# Mutating a minibinder against a CENP-V/GFA domain protein

The target is a CENP-V/GFA domain-containing protein from Dothideomycetes fungi, and the sequence shown may be a single domain of it. Its binding site combines a patch of β-strands with the surrounding loops.

Target sequence: MNGSCQCGSVKFTTPTTQPIRLYCCHCLHCQKQSTSAFGTSAIFPAFSLPKDAPVGLWVNKKTDSGKAMNCYFCKNCGSRIMHDRGIGTVSVKGGLLDGLDWNDGIHIWTKRAVVPIPQGAVTHEGQPPSNENKKPLHQANY

Starting minibinder, 84 residues: QNIDYTEEDKAILAEVEKKVALLRKLKKLNVEETADFMIALAKEYPDNKYVIMYLAASILFMFAPDEDSPAYKKAEKLFDIINQ

Predicted complex (target, then binder):
């Protein structure tokens, strides 16, 4: 799947043609990070952005897990591109991807939603549960 | 992290992705049967850490097994292989 930052200075191709999962997160941190009604996280196998691209790094140490999260952005336009915690996957910001199927989006933290949730979408009021509804699938990114 | 996929790695991962996509579309396997399929597929590519990483992440994110389940432990074992 091809993607780019807003200005086009950072161009990339994901290692798979579709994300493993797509989250539409309505939490306050995602609203601030995206400057929008909700943030988008497309989960991919870990990959590197181009070495010669103007990529900046912000290390977010104030996560709910206490583990640092590497937040990559374009130095030229400020676009947030992907988040990485060194766990073998990355969270690509979905708005940067070409041809993403938004109907696959799982809406999480919907108790904070400021816009209607699409009819028939999978939703969770908080963090996404395990299939057995006992524990979150992954650590919260806020 | 400096993760560079070779052209061979990309081609192999694309074929594995097609098999996983078909599994998801058919929705005929439960979580444990899906994890067993992913493990068997990983054994076909024992030296390809990118395939192993993709399959481990697919178990965890696509099927979200309980932490105490056999499927979750199988995903952890796959991650252990790539962290050697």
């Amino acid at each position: 799947m091809n993607g780019s930052c807003q200005c086009g200075s950072v161009k990339f191709t994901t290692p798979t043609t579709q994300p493993i999962r797509l989250y539409c997160c309505h939490c306050l941190h995602c609203q601030k990070q995206s400057t929008s009604a909700f943030g988008t996280s497309a989960i991919f196998p870990a990959f590197s952005l181009p070495k010669d691209a103007p990529v900046g790094l912000w290390v977010n140490k104030k996560t709910d897990s206490g583990k640092a999260m590497n937040c990559y952005f374009c130095k030229n336009c400020g676009s947030r591109i992907m988040h990485d915690r060194g766990i073998g996957t990355v969270s690509v910001k979905g708005g940067l991807l070409d041809g993403l199927d938004w109907n696959d989006g799982i809406h999480i933290w919907t108790k904070r939603a400021v816009v209607p949730i699409p009819q028939g979408a999978v939703t969770h009021e908080g963090q996404p549960p395990s299939n057995e509804n006992k524990k979150p699938l992954h650590q919260a990114n806020y | 992290q400096n993760i560079d996929y070779t052209e061979e790695d990309k081609a192999i991962l694309a074929e594995v992705e097609k098999k996983v996509a078909l599994l998801r579309k058919l929705k005929k396997l439960n979580v444990e049967e899906t994890a067993d399929f992913m493990i068997a597929l990983a054994k076909e590519y024992p030296d390809n850490k990118y395939v192993i990483m993709y399959l481990a992440a697919s178990i965890l994110f696509m099927f979200a097994p309980d932490e105490d389940s056999p499927a979750y432990k199988k995903a952890e074992k796959l991650f252990d292989i790539i962290n050697q």

All structures and binding effects described here are computed, and none is measured.

Initially, binder Ile3 and Tyr5 lie against target Ala46 and Phe47. In the binder's first helix, Leu13 meets target Pro15 and Thr16, while Glu17 hydrogen-bonds to target Thr17 and Gln18. From its third helix, Tyr54 and Phe61 cover a hydrophobic patch formed by target Ile20, Ile43 and Pro45. Every mutation is in the binder, and each variant is built from, and compared with, the best design so far.

## Alanine 56 to arginine, proline 65 to glutamate

Neither Ala56, in the third helix, nor Pro65, in the following loop, touches the target consistently. Predicted affinity after these mutations is greatly reduced, and they are set aside.

The binder shifts position, Arg56 finds no steady partner, and Glu65 only grazes target Ser65. These contacts do not explain the size of the loss.

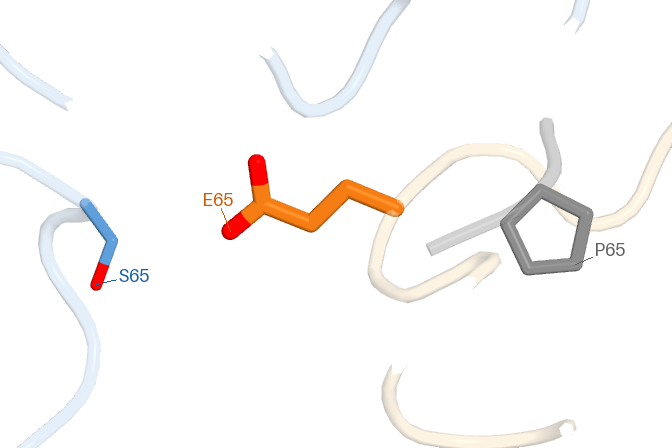
Proline 65 to glutamate near target Ser65, with the old binder overlaid on the new pose, the old side chain gray, the new one orange and the target blue. Only one of the repeated predictions is pictured each time, with dashes for its possible hydrogen bonds; a bond that most other predictions lack is treated as absent in the text.

## Glutamine 1 to methionine, leucine 13 to alanine, leucine 60 to isoleucine, phenylalanine 79 to glutamate

Gln1 makes a backbone hydrogen bond to target Ser48, and Leu13 rests against target Pro15 and Thr16. Leu60 and Phe79 brush target Leu137 and Ile87, respectively. The computed verdict is a probable large loss in affinity.

No reliable binding arrangement emerges. Shortening Leu13 may remove useful packing, but its effect is not isolated.

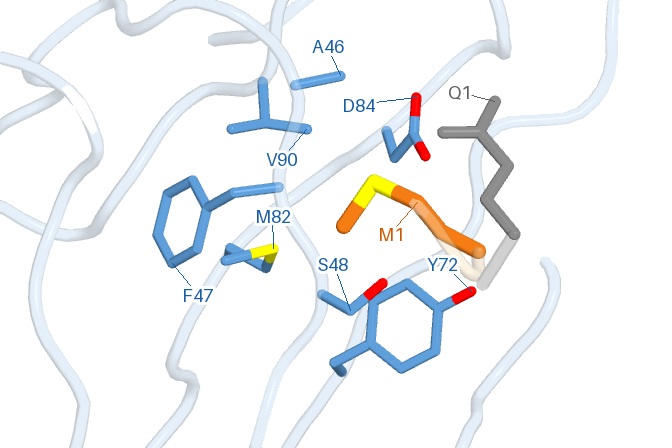
Glutamine 1 to methionine, shown with target Phe47, Ser48 and Tyr72.

## Alanine 56 to arginine, phenylalanine 61 to methionine

Ala56 has no steady partner, whereas Phe61 nestles among target Ile20, Ile43, Leu137 and His138. This form is predicted to perform worse than the best design so far.

Met61 keeps both target isoleucines and lies against target Arg21, but loses target Leu137 and His138. Arg56 remains unengaged. A flexible chain may fill this surface less well than a ring, although either mutation could contribute.

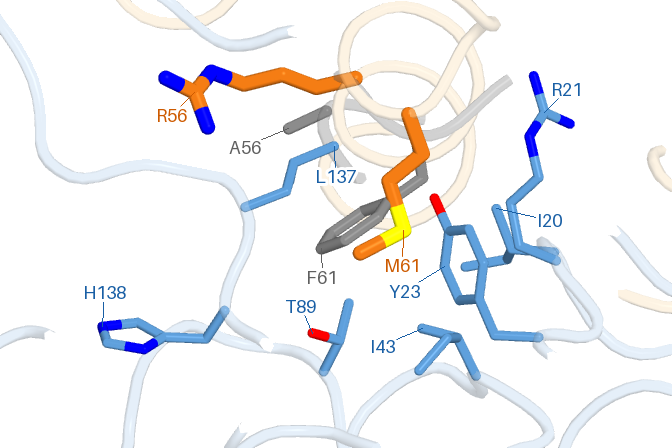
Phenylalanine 61 to methionine and alanine 56 to arginine, with target Ile20, Ile43 and Leu137.

## Glutamine 1 to valine

Gln1, at the binder's amino terminus, holds target Ser48 through a backbone hydrogen bond. With valine there, the complex is expected to be about as stable as before, and the starting design stays.

Val1 keeps that bond, which needs no particular side chain, and adds one to target Tyr72. Binder Glu76 gains a salt bridge with target Lys135, while binder Ile3 leaves target Phe47. The changes may cancel.

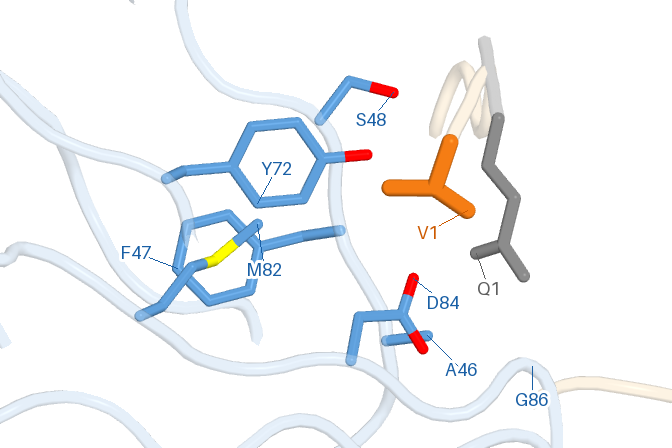
Glutamine 1 to valine, with target Ser48 and Tyr72.

## Isoleucine 3 to tyrosine, proline 65 to glutamate

Ile3, in the amino-terminal loop, covers target Ala46 and Phe47 and makes a backbone bond to target Ser48. Pro65 has no lasting contact. Modelled affinity after these mutations is improved, and both are carried forward.

Tyr3 preserves those contacts and adds a hydrogen bond to target Asp84, while Glu65 settles against target Pro129. Tyrosine plausibly suits a nonpolar patch with a carboxylate at its edge, though the credit cannot be divided.

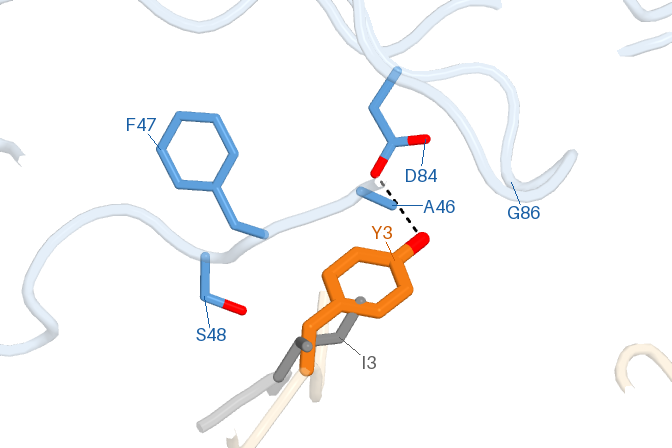
Isoleucine 3 to tyrosine, with target Ala46, Phe47 and Asp84.

## Phenylalanine 79 to histidine

Phe79, in the fourth helix, now lies against target Ile87, Gly88 and Leu137. The prediction reads as a probable gain in affinity, and histidine is kept.

His79 still touches target Ile87 and also hydrogen-bonds to its backbone. The likely advantage is a ring that can both pack and satisfy an exposed polar group on this loop.

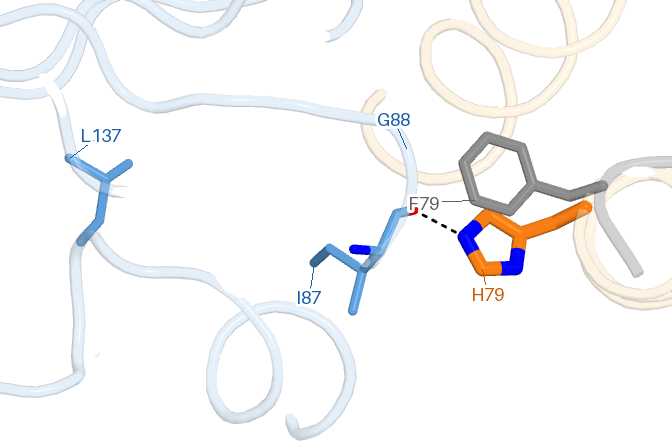
Phenylalanine 79 to histidine, with target Ile87, Gly88 and Leu137.

## Lysine 49 to proline, phenylalanine 61 to methionine, leucine 78 to phenylalanine, histidine 79 to phenylalanine

Helical residues Lys49 and Leu78 lack steady target contacts. Phe61 touches target Ile20, Arg21, Tyr23 and Ile43, and His79 bonds to target Ile87. In the model, this form performs far worse than the best design so far.

Met61 trades target Tyr23 for target His138, and the other new residues make no lasting contact. Losing the histidine bond and the Phe61 ring may both matter, and proline could disturb the third helix.

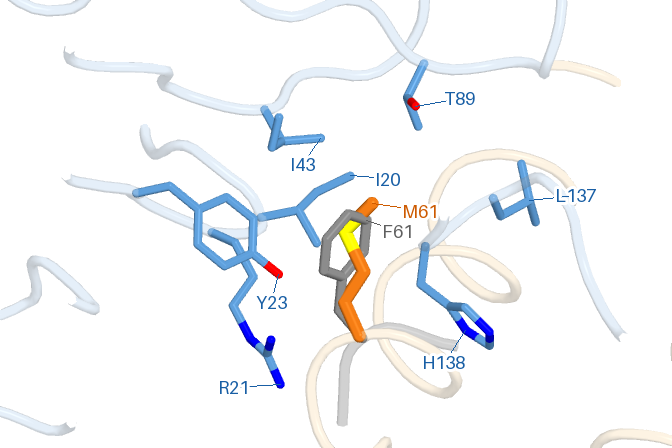
Phenylalanine 61 to methionine, with target Ile20, Tyr23 and His138.

## Glutamine 1 to methionine, phenylalanine 61 to alanine

Gln1 now bonds to the backbone of target Phe47 and Leu49, while Phe61 covers the strand patch. If the binder acquires both mutations, the complex is expected to be less stable.

Met1 touches target Ser48, Leu49 and Tyr72 without those hydrogen bonds. Ala61 retains only target Arg21, probably because a methyl group cannot span the patch. Either loss could contribute.

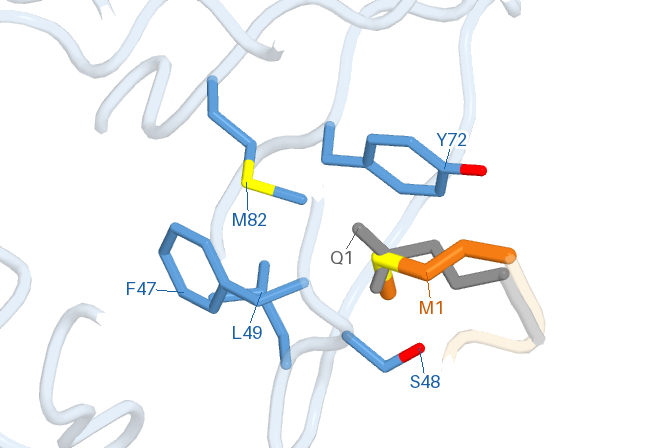
Glutamine 1 to methionine, with target Ser48, Leu49 and Tyr72.

## Leucine 22 to lysine, asparagine 48 to glutamine, isoleucine 59 to lysine, histidine 79 to phenylalanine

Of these residues, only His79 has a steady partner, target Ile87. Computed affinity after the mutations is sharply reduced.

Phe79 meets target Leu137 instead, the binder shifts, and its Leu13 leaves target Pro15 and Thr16. Besides the lost hydrogen bond, charges at the formerly hydrophobic positions 22 and 59 may unsettle the binder's own helices.

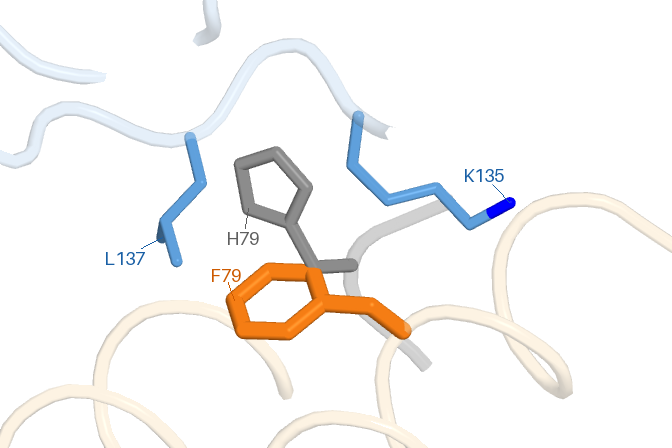
Histidine 79 to phenylalanine near target Lys135 and Leu137, with the old binder overlaid on the new pose.

## Glutamine 1 to phenylalanine, tyrosine 3 to glutamate, tyrosine 5 to tryptophan, glutamate 67 to histidine

Gln1, Tyr3 and Tyr5 grip the loop around target Phe47, while loop residue Glu67 meets target Ser130 and Asn131. The modelled result is probably a large loss in affinity.

Phe1 and Glu3 scarcely reach the target, and His67 keeps only target Ser130. Trp5 retains target Pro15 and the bond to target Ala46. Glu3 is one plausible cause, since it lacks the ring and could be repelled by target Asp84.

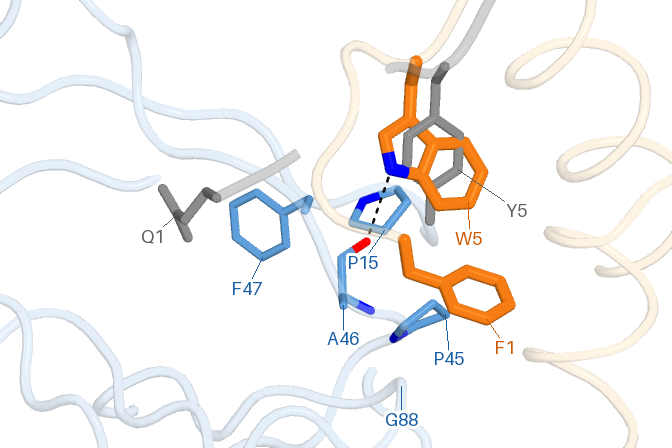
Glutamine 1 to phenylalanine and tyrosine 5 to tryptophan near target Pro15, Ala46 and Phe47, with the old binder overlaid on the new pose.

## Methionine 53 to leucine, glutamate 65 to methionine

Met53, in the third helix, rests on target Gly88, and Glu65 on target Pro129. This form is expected to bind less well than the best design so far.

Leu53 keeps its partner, but Met65 exchanges its packing for a backbone bond to target Asn131. Binder Gln1 also rearranges its bonds. No single cause stands out.

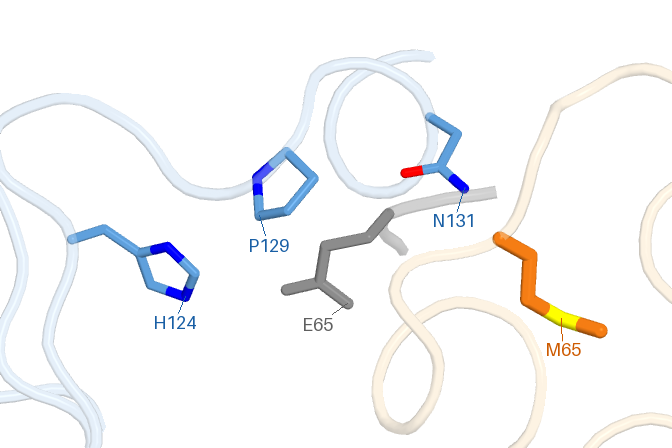
Glutamate 65 to methionine, with target His124, Pro129 and Asn131.

## Glutamine 1 to tyrosine, tyrosine 5 to valine

Gln1 bonds to target Phe47 and Leu49. Tyr5 lies against target Pro15 and Phe47 and bonds to the backbone of target Ala46. With these mutations, the complex is predicted to be much less stable.

Tyr1 makes a backbone bond to target Tyr72, but Val5 holds nothing steadily. Valine is probably too short to replace tyrosine, and it has no hydroxyl.

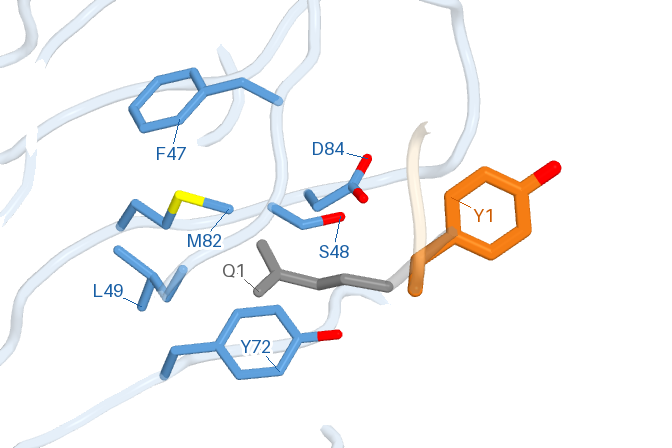
Glutamine 1 to tyrosine, with target Phe47, Leu49 and Tyr72.

## Tyrosine 54 to asparagine, glutamate 65 to serine

Tyr54 spans target Thr16, Ile20 and Pro45, and Glu65 touches target Pro129. Predicted affinity after the two mutations is greatly reduced.

The binder shifts, leaving Asn54 skimming target Ile87 and Ser65 hardly reaching target Pro129. The large ring at position 54 may help seat the binder, though it is not tested alone.

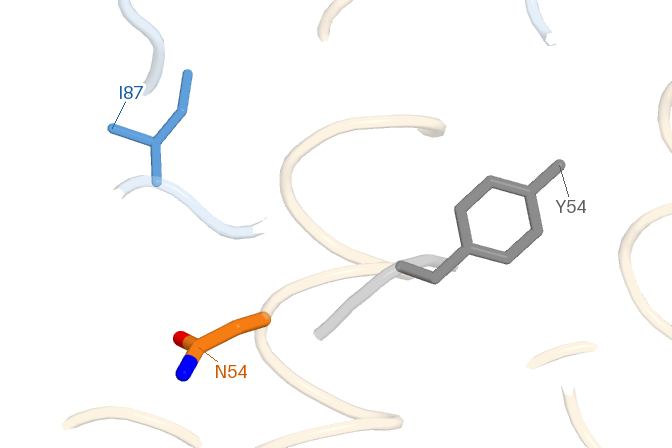
Tyrosine 54 to asparagine near target Ile87, with the old binder overlaid on the new pose.

## Phenylalanine 61 to methionine

Phe61 contacts target Ile20, Arg21, Tyr23 and Ile43. The computed reading of this single mutation is a probable loss in affinity.

Met61 keeps all but target Tyr23, and the distant binder Gln1 also loses contacts. With the mutation now isolated, the likely lesson is that a broad, rigid ring fits these strands better than a flexible chain.

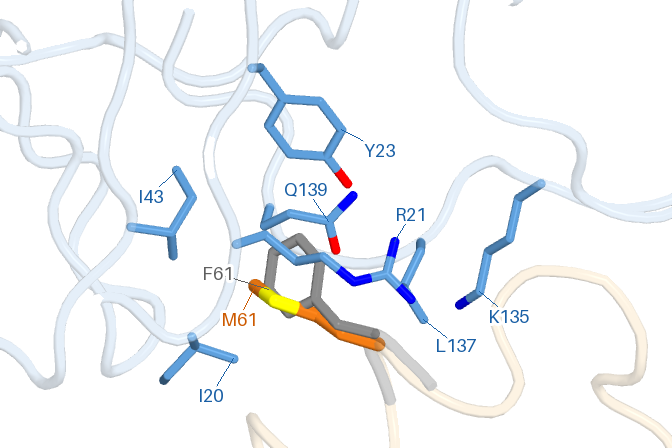
Phenylalanine 61 to methionine, with target Ile20, Arg21, Tyr23 and Ile43.

## Tyrosine 5 to leucine

Tyr5 combines packing against target Pro15 and Phe47 with a hydrogen bond to target Ala46. The leucine form is predicted to perform worse than the best design so far.

Leu5 merely brushes these residues, and the bond is gone. Hydrophobicity alone appears insufficient without tyrosine's reach and hydrogen-bond donor.

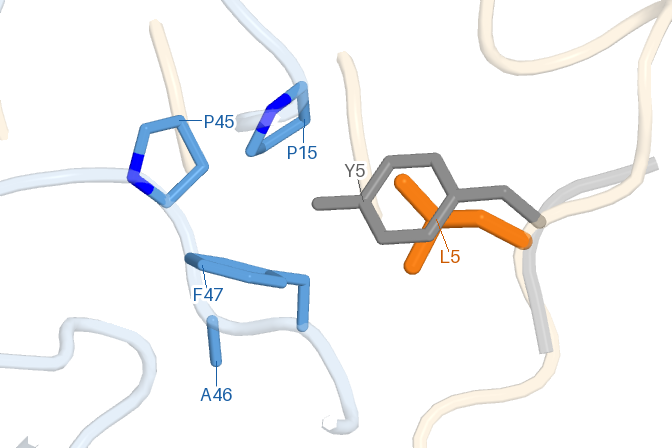
Tyrosine 5 to leucine, with target Pro15, Ala46 and Phe47.

## Lysine 28 to glutamate, leucine 29 to lysine, proline 46 to isoleucine, alanine 56 to arginine

Lys28 and Leu29 in the first helix, Pro46 in a loop and Ala56 all lack steady target contacts. If the binder acquires these mutations, the complex is expected to be more stable, so all are carried forward.

The binder shifts, Arg56 lies against target Leu137, and binder His79 meets target Lys135. The other new residues remain off the interface. Arginine's long stem can pack against leucine, but the same mutation appears in two earlier, poorer variants, so any benefit probably depends on its surroundings.

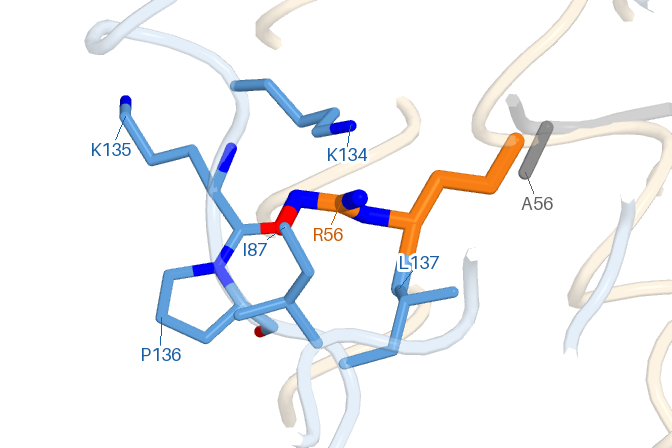
Alanine 56 to arginine, with target Lys135, Pro136 and Leu137.

## Methionine 53 to leucine, arginine 56 to aspartate, phenylalanine 61 to methionine, histidine 79 to phenylalanine

Met53 now touches target Ala46, Gly88 and Tyr142, and Phe61 covers target Ile20, Arg21 and Tyr23. Arg56 and His79 meet target Leu137 and Lys135, respectively. Modelled affinity after these mutations is much reduced, and they are dropped.

The binder docks differently. Leu53 moves to target Pro45, Asp56 bonds to target His138, and Phe79 meets target Asn131 and Lys134. Met61 has no steady contact, suggesting that the new interactions cannot replace the hold on the strands.

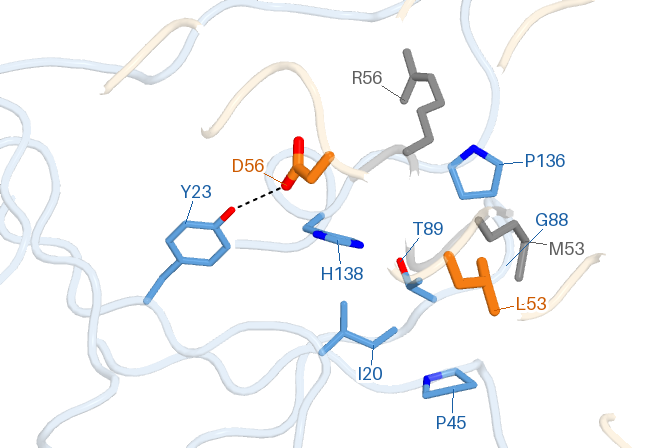
Methionine 53 to leucine and arginine 56 to aspartate near target Pro45 and His138, with the old binder overlaid on the new pose.

## The resulting design

Best design overall: QNYDYTEEDKAILAEVEKKVALLRKLKEKNVEETADFMIALAKEYIDNKYVIMYLRASILFMFAEDEDSPAYKKAEKLHDIINQ

This binder carries Tyr3, Glu28, Lys29, Ile46, Arg56, Glu65 and His79. It is predicted to bind far better than the starting design, with a confidently modelled interface.

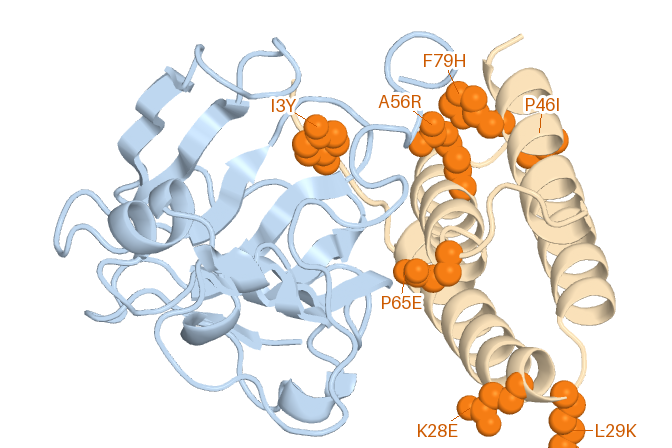
The final complex, with the target pale blue, the binder pale orange and side chains that differ from the start as orange spheres.

## What this target wants from a binder

The predictions favor aromatic side chains at binder positions 3, 5, 54 and 61. Tyr3 and Tyr5 combine packing around target Phe47 with hydrogen bonds to target Asp84 and Ala46, respectively, while Tyr54 and Phe61 cover the patch around target Ile20. Single mutations support positions 5 and 61, whereas the evidence for 3 and 54 comes from combined changes.

Around this core, the favored binder keeps hydrophobic Leu13 and Met53, hydrogen-bonding Glu17 (never varied), and Glu65 against target Pro129. Histidine is preferred to phenylalanine at position 79, although its partner changes as the binder shifts. Arg56 appears useful only in some settings.

The predictions argue against small or aliphatic replacements for the four aromatic residues. Less certainly, they also disfavor an acidic side chain beside target Asp84 and lysines at binder positions 22 and 59.